# Substitutions at a nanobody interface with ParE

A helical glutamate, hydrogen-bonded to the backbone of the nanobody's CDR2 loop, distinguished the binding site on the target, the plasmid stabilization protein ParE from Rhizobiaceae.

Target sequence: MKVFLSEEAIRYVERERAYLAQFSRRASVAFSEQVRRAIQLIGDHPRVGTAVAPAEGIRRFVSAPYHLDYILQADRILIVSIMHARQGPADLEKDEDDVFE

Starting nanobody: QLQLVESGGGLVQPGGSLRLSCEASGFTFSSYAMYWYRQAPGKQRELVAFIQRKLEPYYADSVKGRFTISRDNAKNTVYLQMNSLRPEDTAIYYCAKIYYDGGTPRLYWGKGTPVTVSS

The two are predicted to dock like this:
Amino acid sequence: MKVFLSEEAIRYVERERAYLAQFSRRASVAFSEQVRRAIQLIGDHPRVGTAVAPAEGIRRFVSAPYHLDYILQADRILIVSIMHARQGPADLEKDEDDVFE
Amino acid sequence: QLQLVESGGGLVQPGGSLRLSCEASGFTFSSYAMYWYRQAPGKQRELVAFIQRKLEPYYADSVKGRFTISRDNAKNTVYLQMNSLRPEDTAIYYCAKIYYDGGTPRLYWGKGTPVTVSS
Repeated sequence: MKVFLSEEAIRYVERERAYLAQFSRRASVAFSEQVRRAIQLIGDHPRVGTAVAPAEGIRRFVSAPYHLDYILQADRILIVSIMHARQGPADLEKDEDDVFE
Repeated sequence: QLQLVESGGGLVQPGGSLRLSCEASGFTFSSYAMYWYRQAPGKQRELVAFIQRKLEPYYADSVKGRFTISRDNAKNTVYLQMNSLRPEDTAIYYCAKIYYDGGTPRLYWGKGTPVTVSS
């Protein structure tokens, strides 16, 4: 099944890669491969995630220490968030075009 | 105080059009994806469309080509233009935003605006 990544998910991956690279290039590469494999697994097995918000239609796949939260539609999967299990989504994650707060 | 207020619903004949609006407050509107859901009588709530900051919007197959989601960040408003309406589009339409409560994803919902498509 096709997997669509939200902007928020893409930016988290980019920031986490950069963060990990400060300490270990190998860890940064391993993170990227871990996320890619998780996305592929969700695409191959759309119901693999736990229904963590059933009323909201949101499922969570755990690739420790990361959570990939997604909505399962009939035709595709929508990754709405990727985050570290001990982090919340950052309200301050934005590019320079979002300076109106 | 996060608020989402939908408007623009009503009674319309098949083939007609409606434009829904959702005014948002209590958060930095331009930083978040915004969602439209609908719930028909006796059915589960379903995702209709969502709009992001820069990437292309998403549309459910049932509405693709007929509905257009857009946003006006200066007015903190998201819109749903609904064309070629069908009786099966009859539902309460909800504007929504994802937030996290103790690490659990949830949707913050407006009160909804009813849409009836009937002869």

Beyond that glutamate, target E7, the site included a hydrophobic strand surface (target I58, I71, L78 and V80) with polar neighbours. All complexes and binding effects were computed, not measured. Numbering is sequential along each chain rather than by an antibody scheme, and residues belong to the nanobody unless assigned to the target. Each round began from the template, the best design so far.

## Round 1: K54E/Y100W

The K54E/Y100W variant was predicted to bind about as well as the template, which was kept. In CDR2, E54 retained the backbone hydrogen bond to target E7 despite their like charges. In CDR3, W100 lost tyrosine's hydrogen bonds to target D69 and S81 but lay against target M83 and P89 in a shifted pose, where nonpolar contact may have compensated.

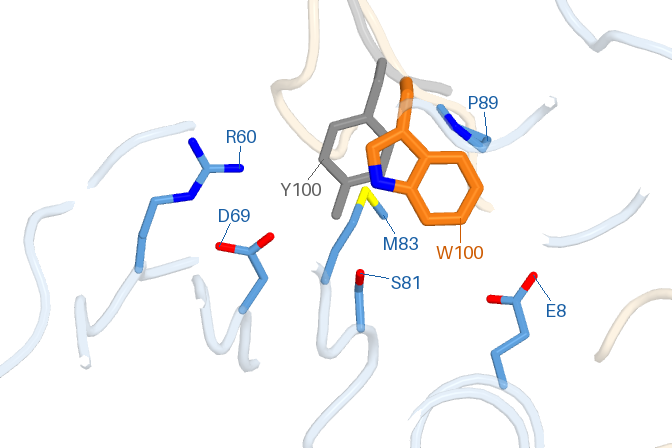
Y100W near target D69, S81, M83 and P89, with the old side chain gray, the new one orange and target residues blue. Each close-up shows one of several predicted models, with close polar atoms joined by dashes; the text follows the consensus of the predictions, so the two can differ.

## Round 2: L55P/Y100K

Benchmarked against the template, L55P/Y100K ranked far lower for predicted binding. No reliable complex emerged. Proline lacks the amide hydrogen that L55 probably donated to target E7, and lysine lacks the ring that had covered target M83, so either substitution could have been responsible.

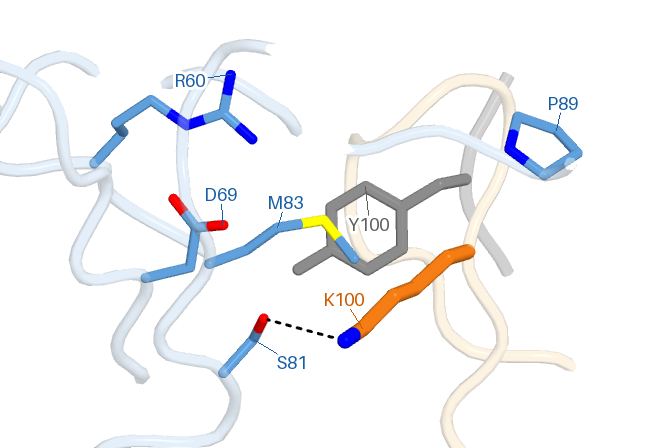
Y100K with target D69, S81 and M83.

## Round 3: F50R/Y100F/R106G

As a result of F50R/Y100F/R106G, predicted affinity fell sharply. The pose was too uncertain to interpret. Arginine put a charge where F50 had met hydrophobic target F4 and L78, and F100 lacked a hydrogen-bonding hydroxyl, both plausible costs. R106 had only grazed target E56.

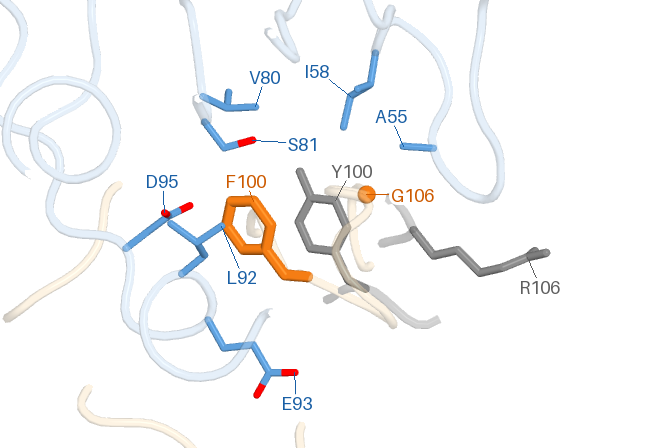
Y100F and R106G with target A55, I58, V80 and S81.

## Round 4: S31T/L107Y

The modelled effect of S31T/L107Y on binding was a reduction. T31 in CDR1 gained marginal contact with target R11, while position 107 moved from target E56 to I58. The pose shifted and F50 left target F4, but the contacts did not single out a cause.

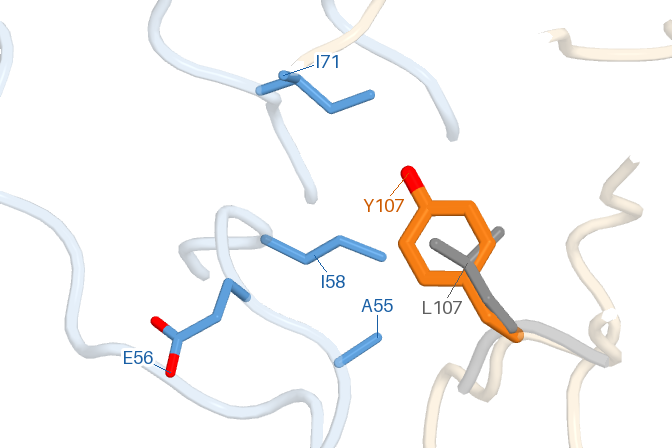
L107Y with target E56, I58 and I71.

## Round 5: R53L/I98L/L107D

Engineered into the template, R53L/I98L/L107D greatly loosened predicted binding. The nanobody could not be placed reliably. Removing the charge of R53 near target R11 might have helped, but was perhaps outweighed by an aspartate beside target E56 or an altered fit at target V80, the partner of I98.

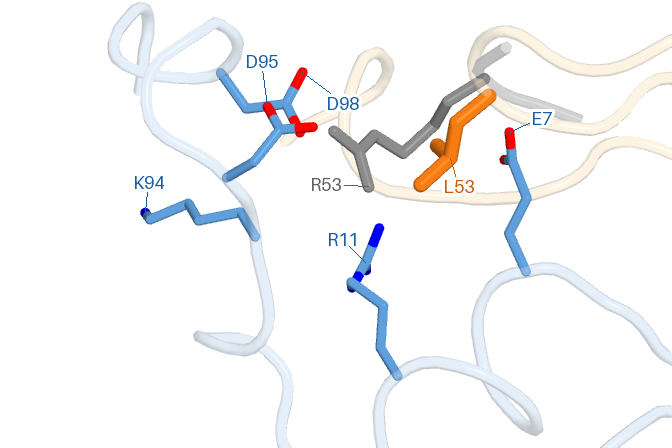
R53L, overlaid on the earlier design's pose, with target E7 and R11.

## Round 6: Y58N/P105T

The Y58N/P105T variant was predicted to be a better binder and became the template. Y58 had spread across target Q73, D75, R76 and L78, whereas the smaller N58 hydrogen-bonded to target R76. T105 kept proline's contact with target I58 and exchanged target V52 for a hydrogen bond to D69.

In the shifted pose, framework L47 met target R76 and the D61 backbone bonded to target D75, although Y100 lost its hydrogen bonds and F50 left target F4. Less bulk at position 58 may have let the framework settle against this target loop.

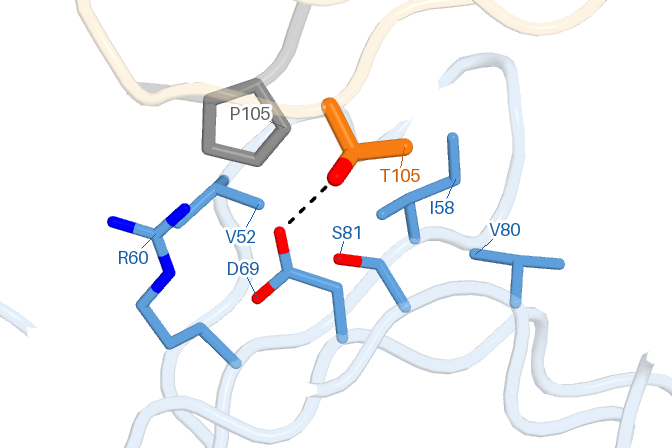
P105T with target V52, I58 and D69.

## Round 7: R53H/L107K

Against the new template, R53H/L107K ranked far lower for predicted binding. R53 had bonded to target E7 through its backbone, and L107 had rested on target E56 and I58. Lysine might complement the glutamate yet suit the isoleucine poorly, but without a dependable pose the cause remained open.

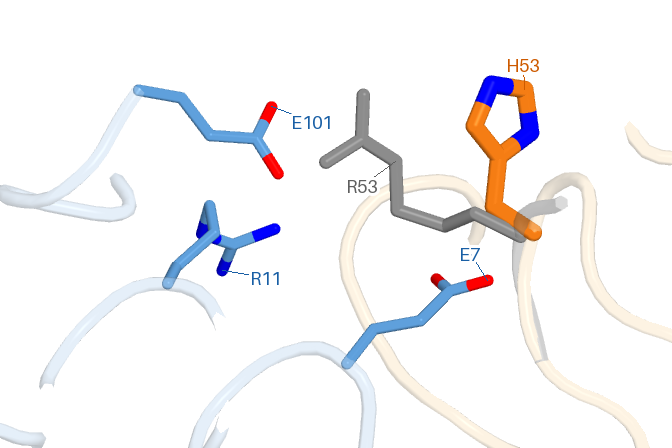
R53H, overlaid on the earlier design's pose, with target E7 and R11.

## Round 8: Y59N/I98L

With Y59N/I98L, computed affinity dropped steeply. N59 turned a marginal contact with target R76 into a backbone hydrogen bond, and L98 stayed on target V80. Elsewhere, N58 reached target F4, while L55 lost its backbone bond to target E7, a possible source of the penalty.

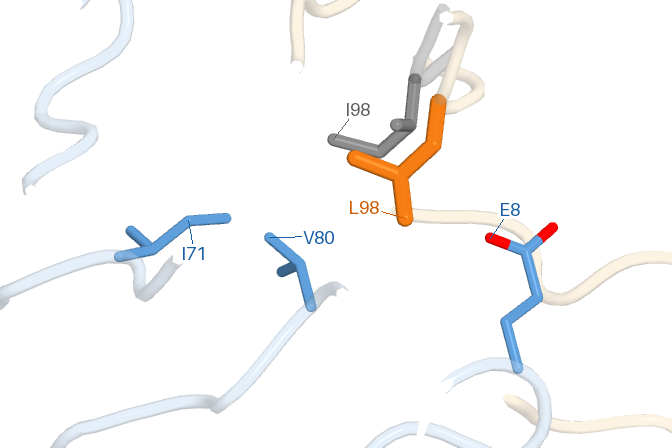
I98L with target I71 and V80.

## Round 9: L55K/Y100D/T104E

The predicted effect of L55K/Y100D/T104E was a large reduction in binding. No trustworthy pose was obtained. Charged side chains replaced L55 at target E7, Y100 at target S81 and M83, and T104 near target V52 and R60. Lost packing and the cost of burying charge may both have contributed.

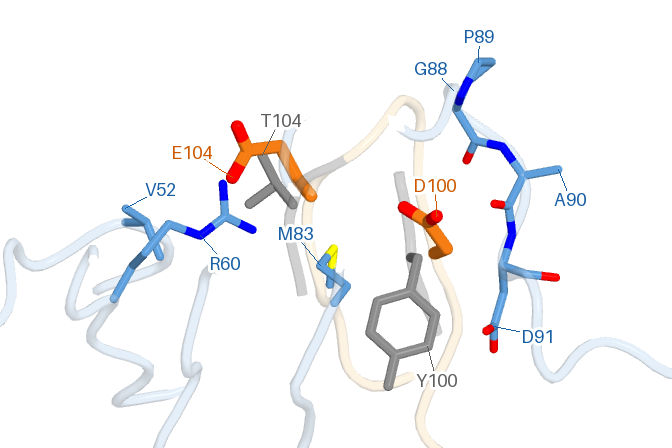
Y100D and T104E with target V52, R60 and M83.

## Round 10: F50I/L55I

Introduced into the template, F50I/L55I loosened modelled binding. I50 still contacted target L78, although Y35 no longer did, and Y100 gained a hydrogen bond to target E8. I55 stayed against target E7 but lost the backbone bond, perhaps because branching close to the main chain disturbed the loop.

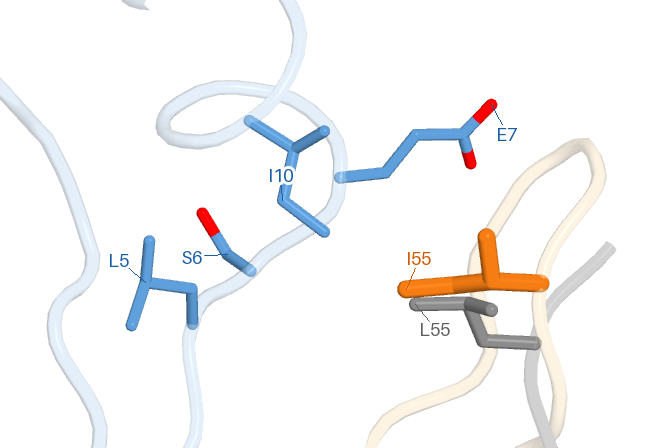
L55I with target S6, E7 and I10.

## Round 11: G26P/L55F

The G26P/L55F variant was predicted to be a far worse binder than the template. Position 26 had no stable target contact before or after. F55 reached target I10 and K54 packed against target E7, but the backbone bond from position 55 was lost again. Extra packing apparently did not replace it, though proline could also have distorted CDR1.

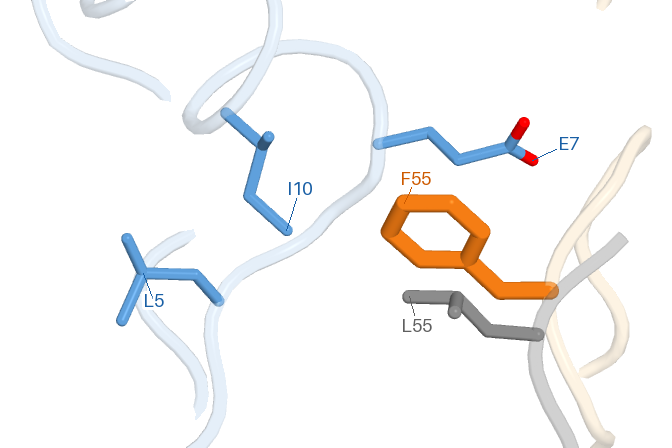
L55F with target L5, E7 and I10.

## Round 12: T28R/T104S

T28R/T104S ranked about equally for predicted binding with the template, which was retained. R28 newly brushed target D97, and S104 kept only the faint contact with target R60. Both positions appeared peripheral.

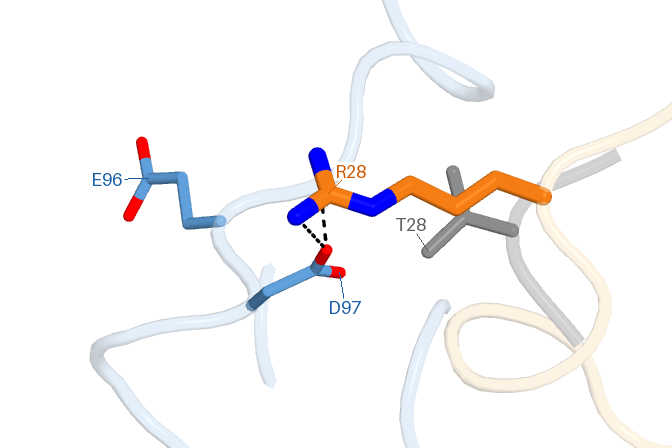
T28R with target E96 and D97.

## Round 13: Y32N/T105P

As a result of Y32N/T105P, predicted affinity increased, and the variant became the template. Y32 had skimmed target E8 and the target's acidic tail, whereas N32 made no lasting contact. The restored P105 gave up threonine's hydrogen bond and sat against target V52, I58 and D69, while Y100 recovered its bonds to target D69 and S81. Proline's rigidity may have positioned CDR3, suggesting that Y58N drove the round 6 gain, although neither was tested alone.

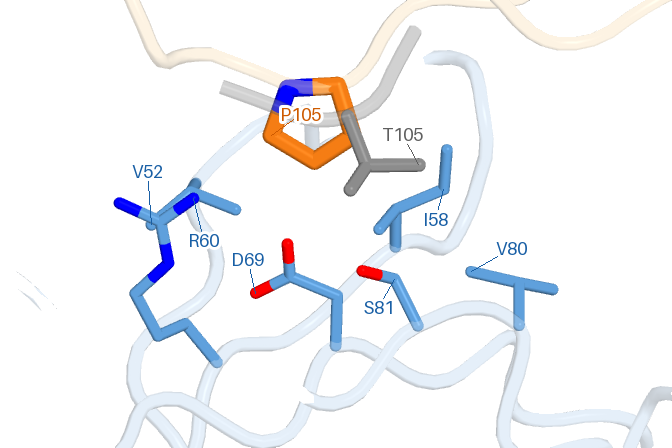
T105P with target V52, I58 and D69.

## Round 14: K54E/N58D/Y100W

The computed effect of K54E/N58D/Y100W on binding was a large reduction. E54 kept its backbone bond to target E7. D58 replaced the hydrogen bond to target R76 with a salt bridge and touched target F4. W100 contacted target S81, M83 and L92 without tyrosine's hydrogen bonds. Since K54E/Y100W had been neutral earlier, N58D or the changed template probably mattered.

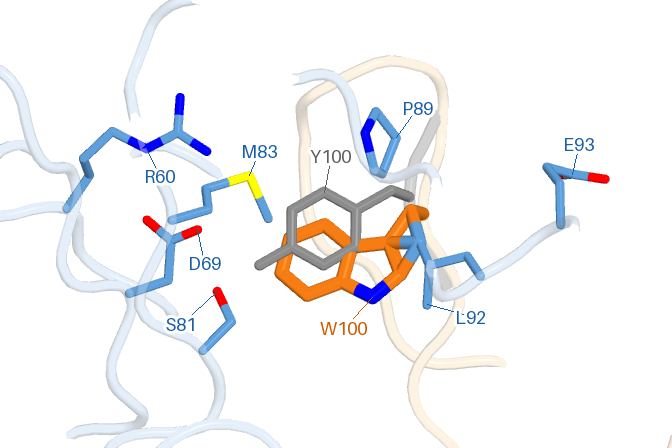
Y100W with target D69, S81, M83 and L92.

## Round 15: S30H/S31N

Built into the template, S30H/S31N roughly preserved predicted binding and was not carried forward. Position 30 remained uninvolved. N31 traded serine's hydrogen bond to the target E96 backbone for glancing contacts with target E8 and E93, suggesting that the bond contributed little.

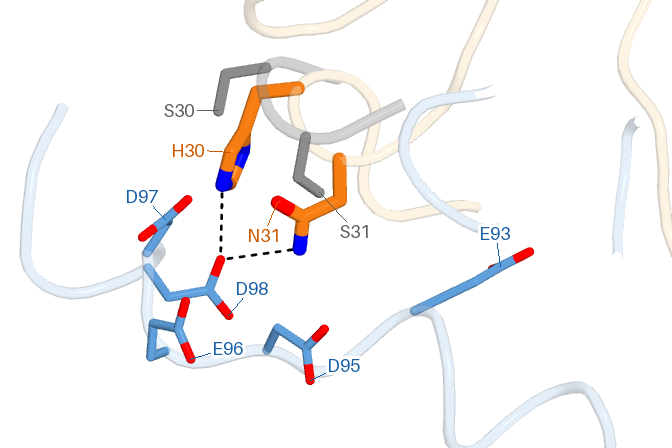
S30H and S31N with target E93, E96 and D97.

## Round 16: L55P/R106I

The L55P/R106I variant was modelled as a far worse binder than the template. P55 lost both the hydrogen bond and the packing at target E7, and I106 lost arginine's light contact with target E56 and I58. The pose shifted, separating L47 from target R76 and breaking the Y100 bond to target S81. Proline's missing amide hydrogen was again a plausible cause.

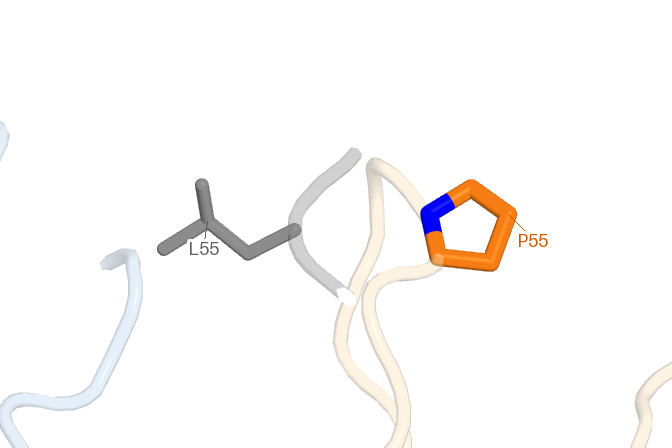
L55P, with the old binder overlaid on the new pose and no target residue near enough to draw.

## Round 17: N32D/N58Y

Compared with the template, N32D/N58Y ranked far lower for predicted binding. Position 32 stayed out of steady contact. Y58 hydrogen-bonded to target R76 and leaned on target F4, and D61 gained a salt bridge to target R76. However, the shifted pose undid the framework contacts gained in round 6, consistent with tyrosine being too bulky here.

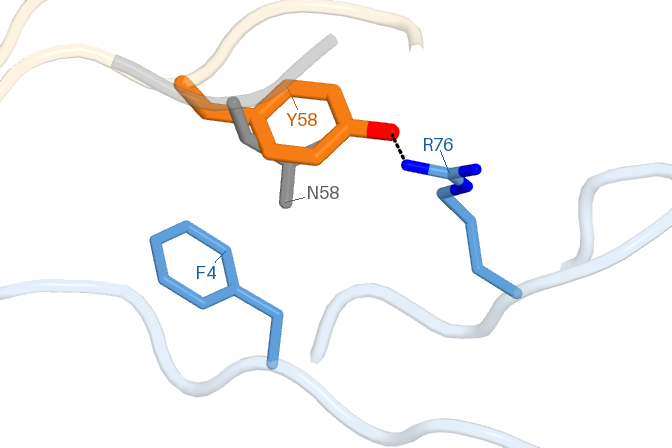
N58Y with target F4 and R76.

## Round 18: N58D/I98L

Following N58D/I98L, predicted affinity decreased. L98 remained on target V80 and D58 formed a salt bridge with target R76, but L47 lost its backbone bond and packing with that arginine. The charge pair may have drawn it away from the framework.

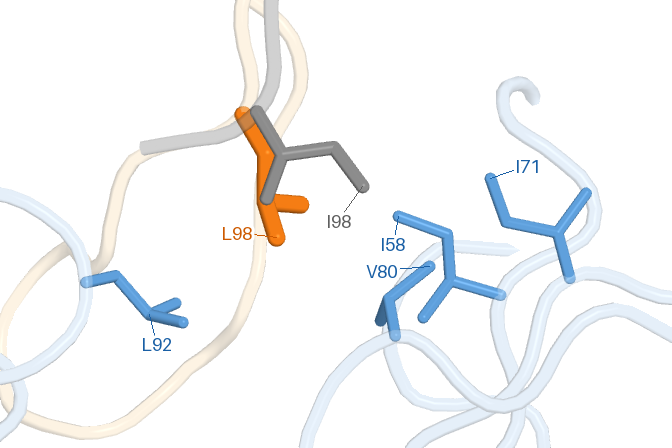
I98L with target I58, I71 and V80.

## Round 19: F50Y/I98L/L107F

The predicted effect of F50Y/I98L/L107F on binding was an improvement, and the substitutions were kept. Y50 and L98 preserved contact with target L78 and V80, respectively. Where L107 had met only target E56, F107 also covered target I58 and I71. R106 gained a salt bridge to target E56, while P105 left target D69. Broader hydrophobic coverage by the phenyl ring was a plausible explanation, though its contribution was not isolated.

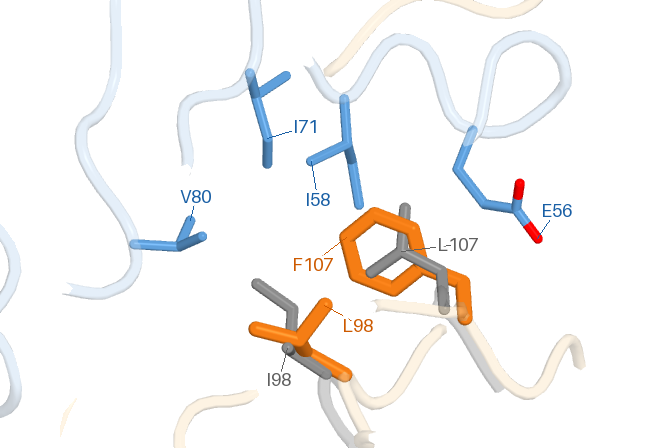
L107F and I98L with target E56, I58, I71 and V80.

## The final design and the target's preferences

The round 19 variant was the best overall. It carried Y32N/F50Y/Y58N/I98L/L107F, had a confidently modelled interface and was predicted to bind far better than the starting nanobody.

Final sequence: QLQLVESGGGLVQPGGSLRLSCEASGFTFSSNAMYWYRQAPGKQRELVAYIQRKLEPNYADSVKGRFTISRDNAKNTVYLQMNSLRPEDTAIYYCAKLYYDGGTPRFYWGKGTPVTVSS

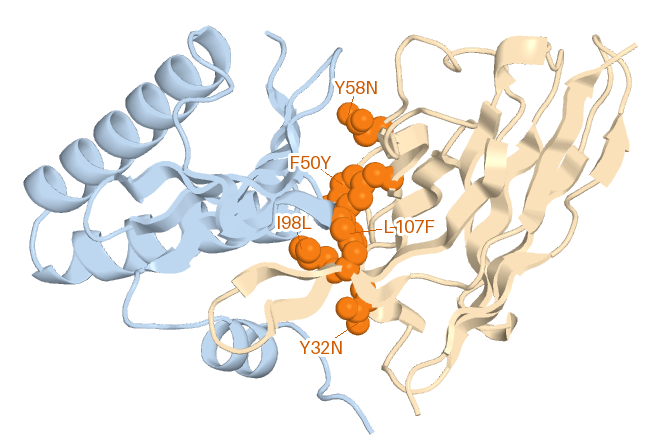
The final complex, with the target pale blue, the binder pale orange and side chains that differ from the start as orange spheres.

The predictions favored a CDR2 backbone that held target E7 through positions 53 to 55, with leucine at 55. Every variant replacing that leucine fared worse, although each carried other substitutions. At target R76, they favored small, neutral asparagine at 58, alongside framework L47 and D61.

Across the target's strands, they favored an aromatic ring at 50, an aliphatic side chain at 98, proline at 105 and phenylalanine at 107. Tyrosine at 100 combined packing with hydrogen bonds to target D69 and S81, while tryptophan was tolerated only in the starting background.

The predictions argued against charge at 50, 55, 100 or 107, proline at 55, and aspartate or tyrosine at 58. Added packing or salt bridges did not rescue variants that lost the backbone bonds from position 55 to target E7 or from L47 to target R76.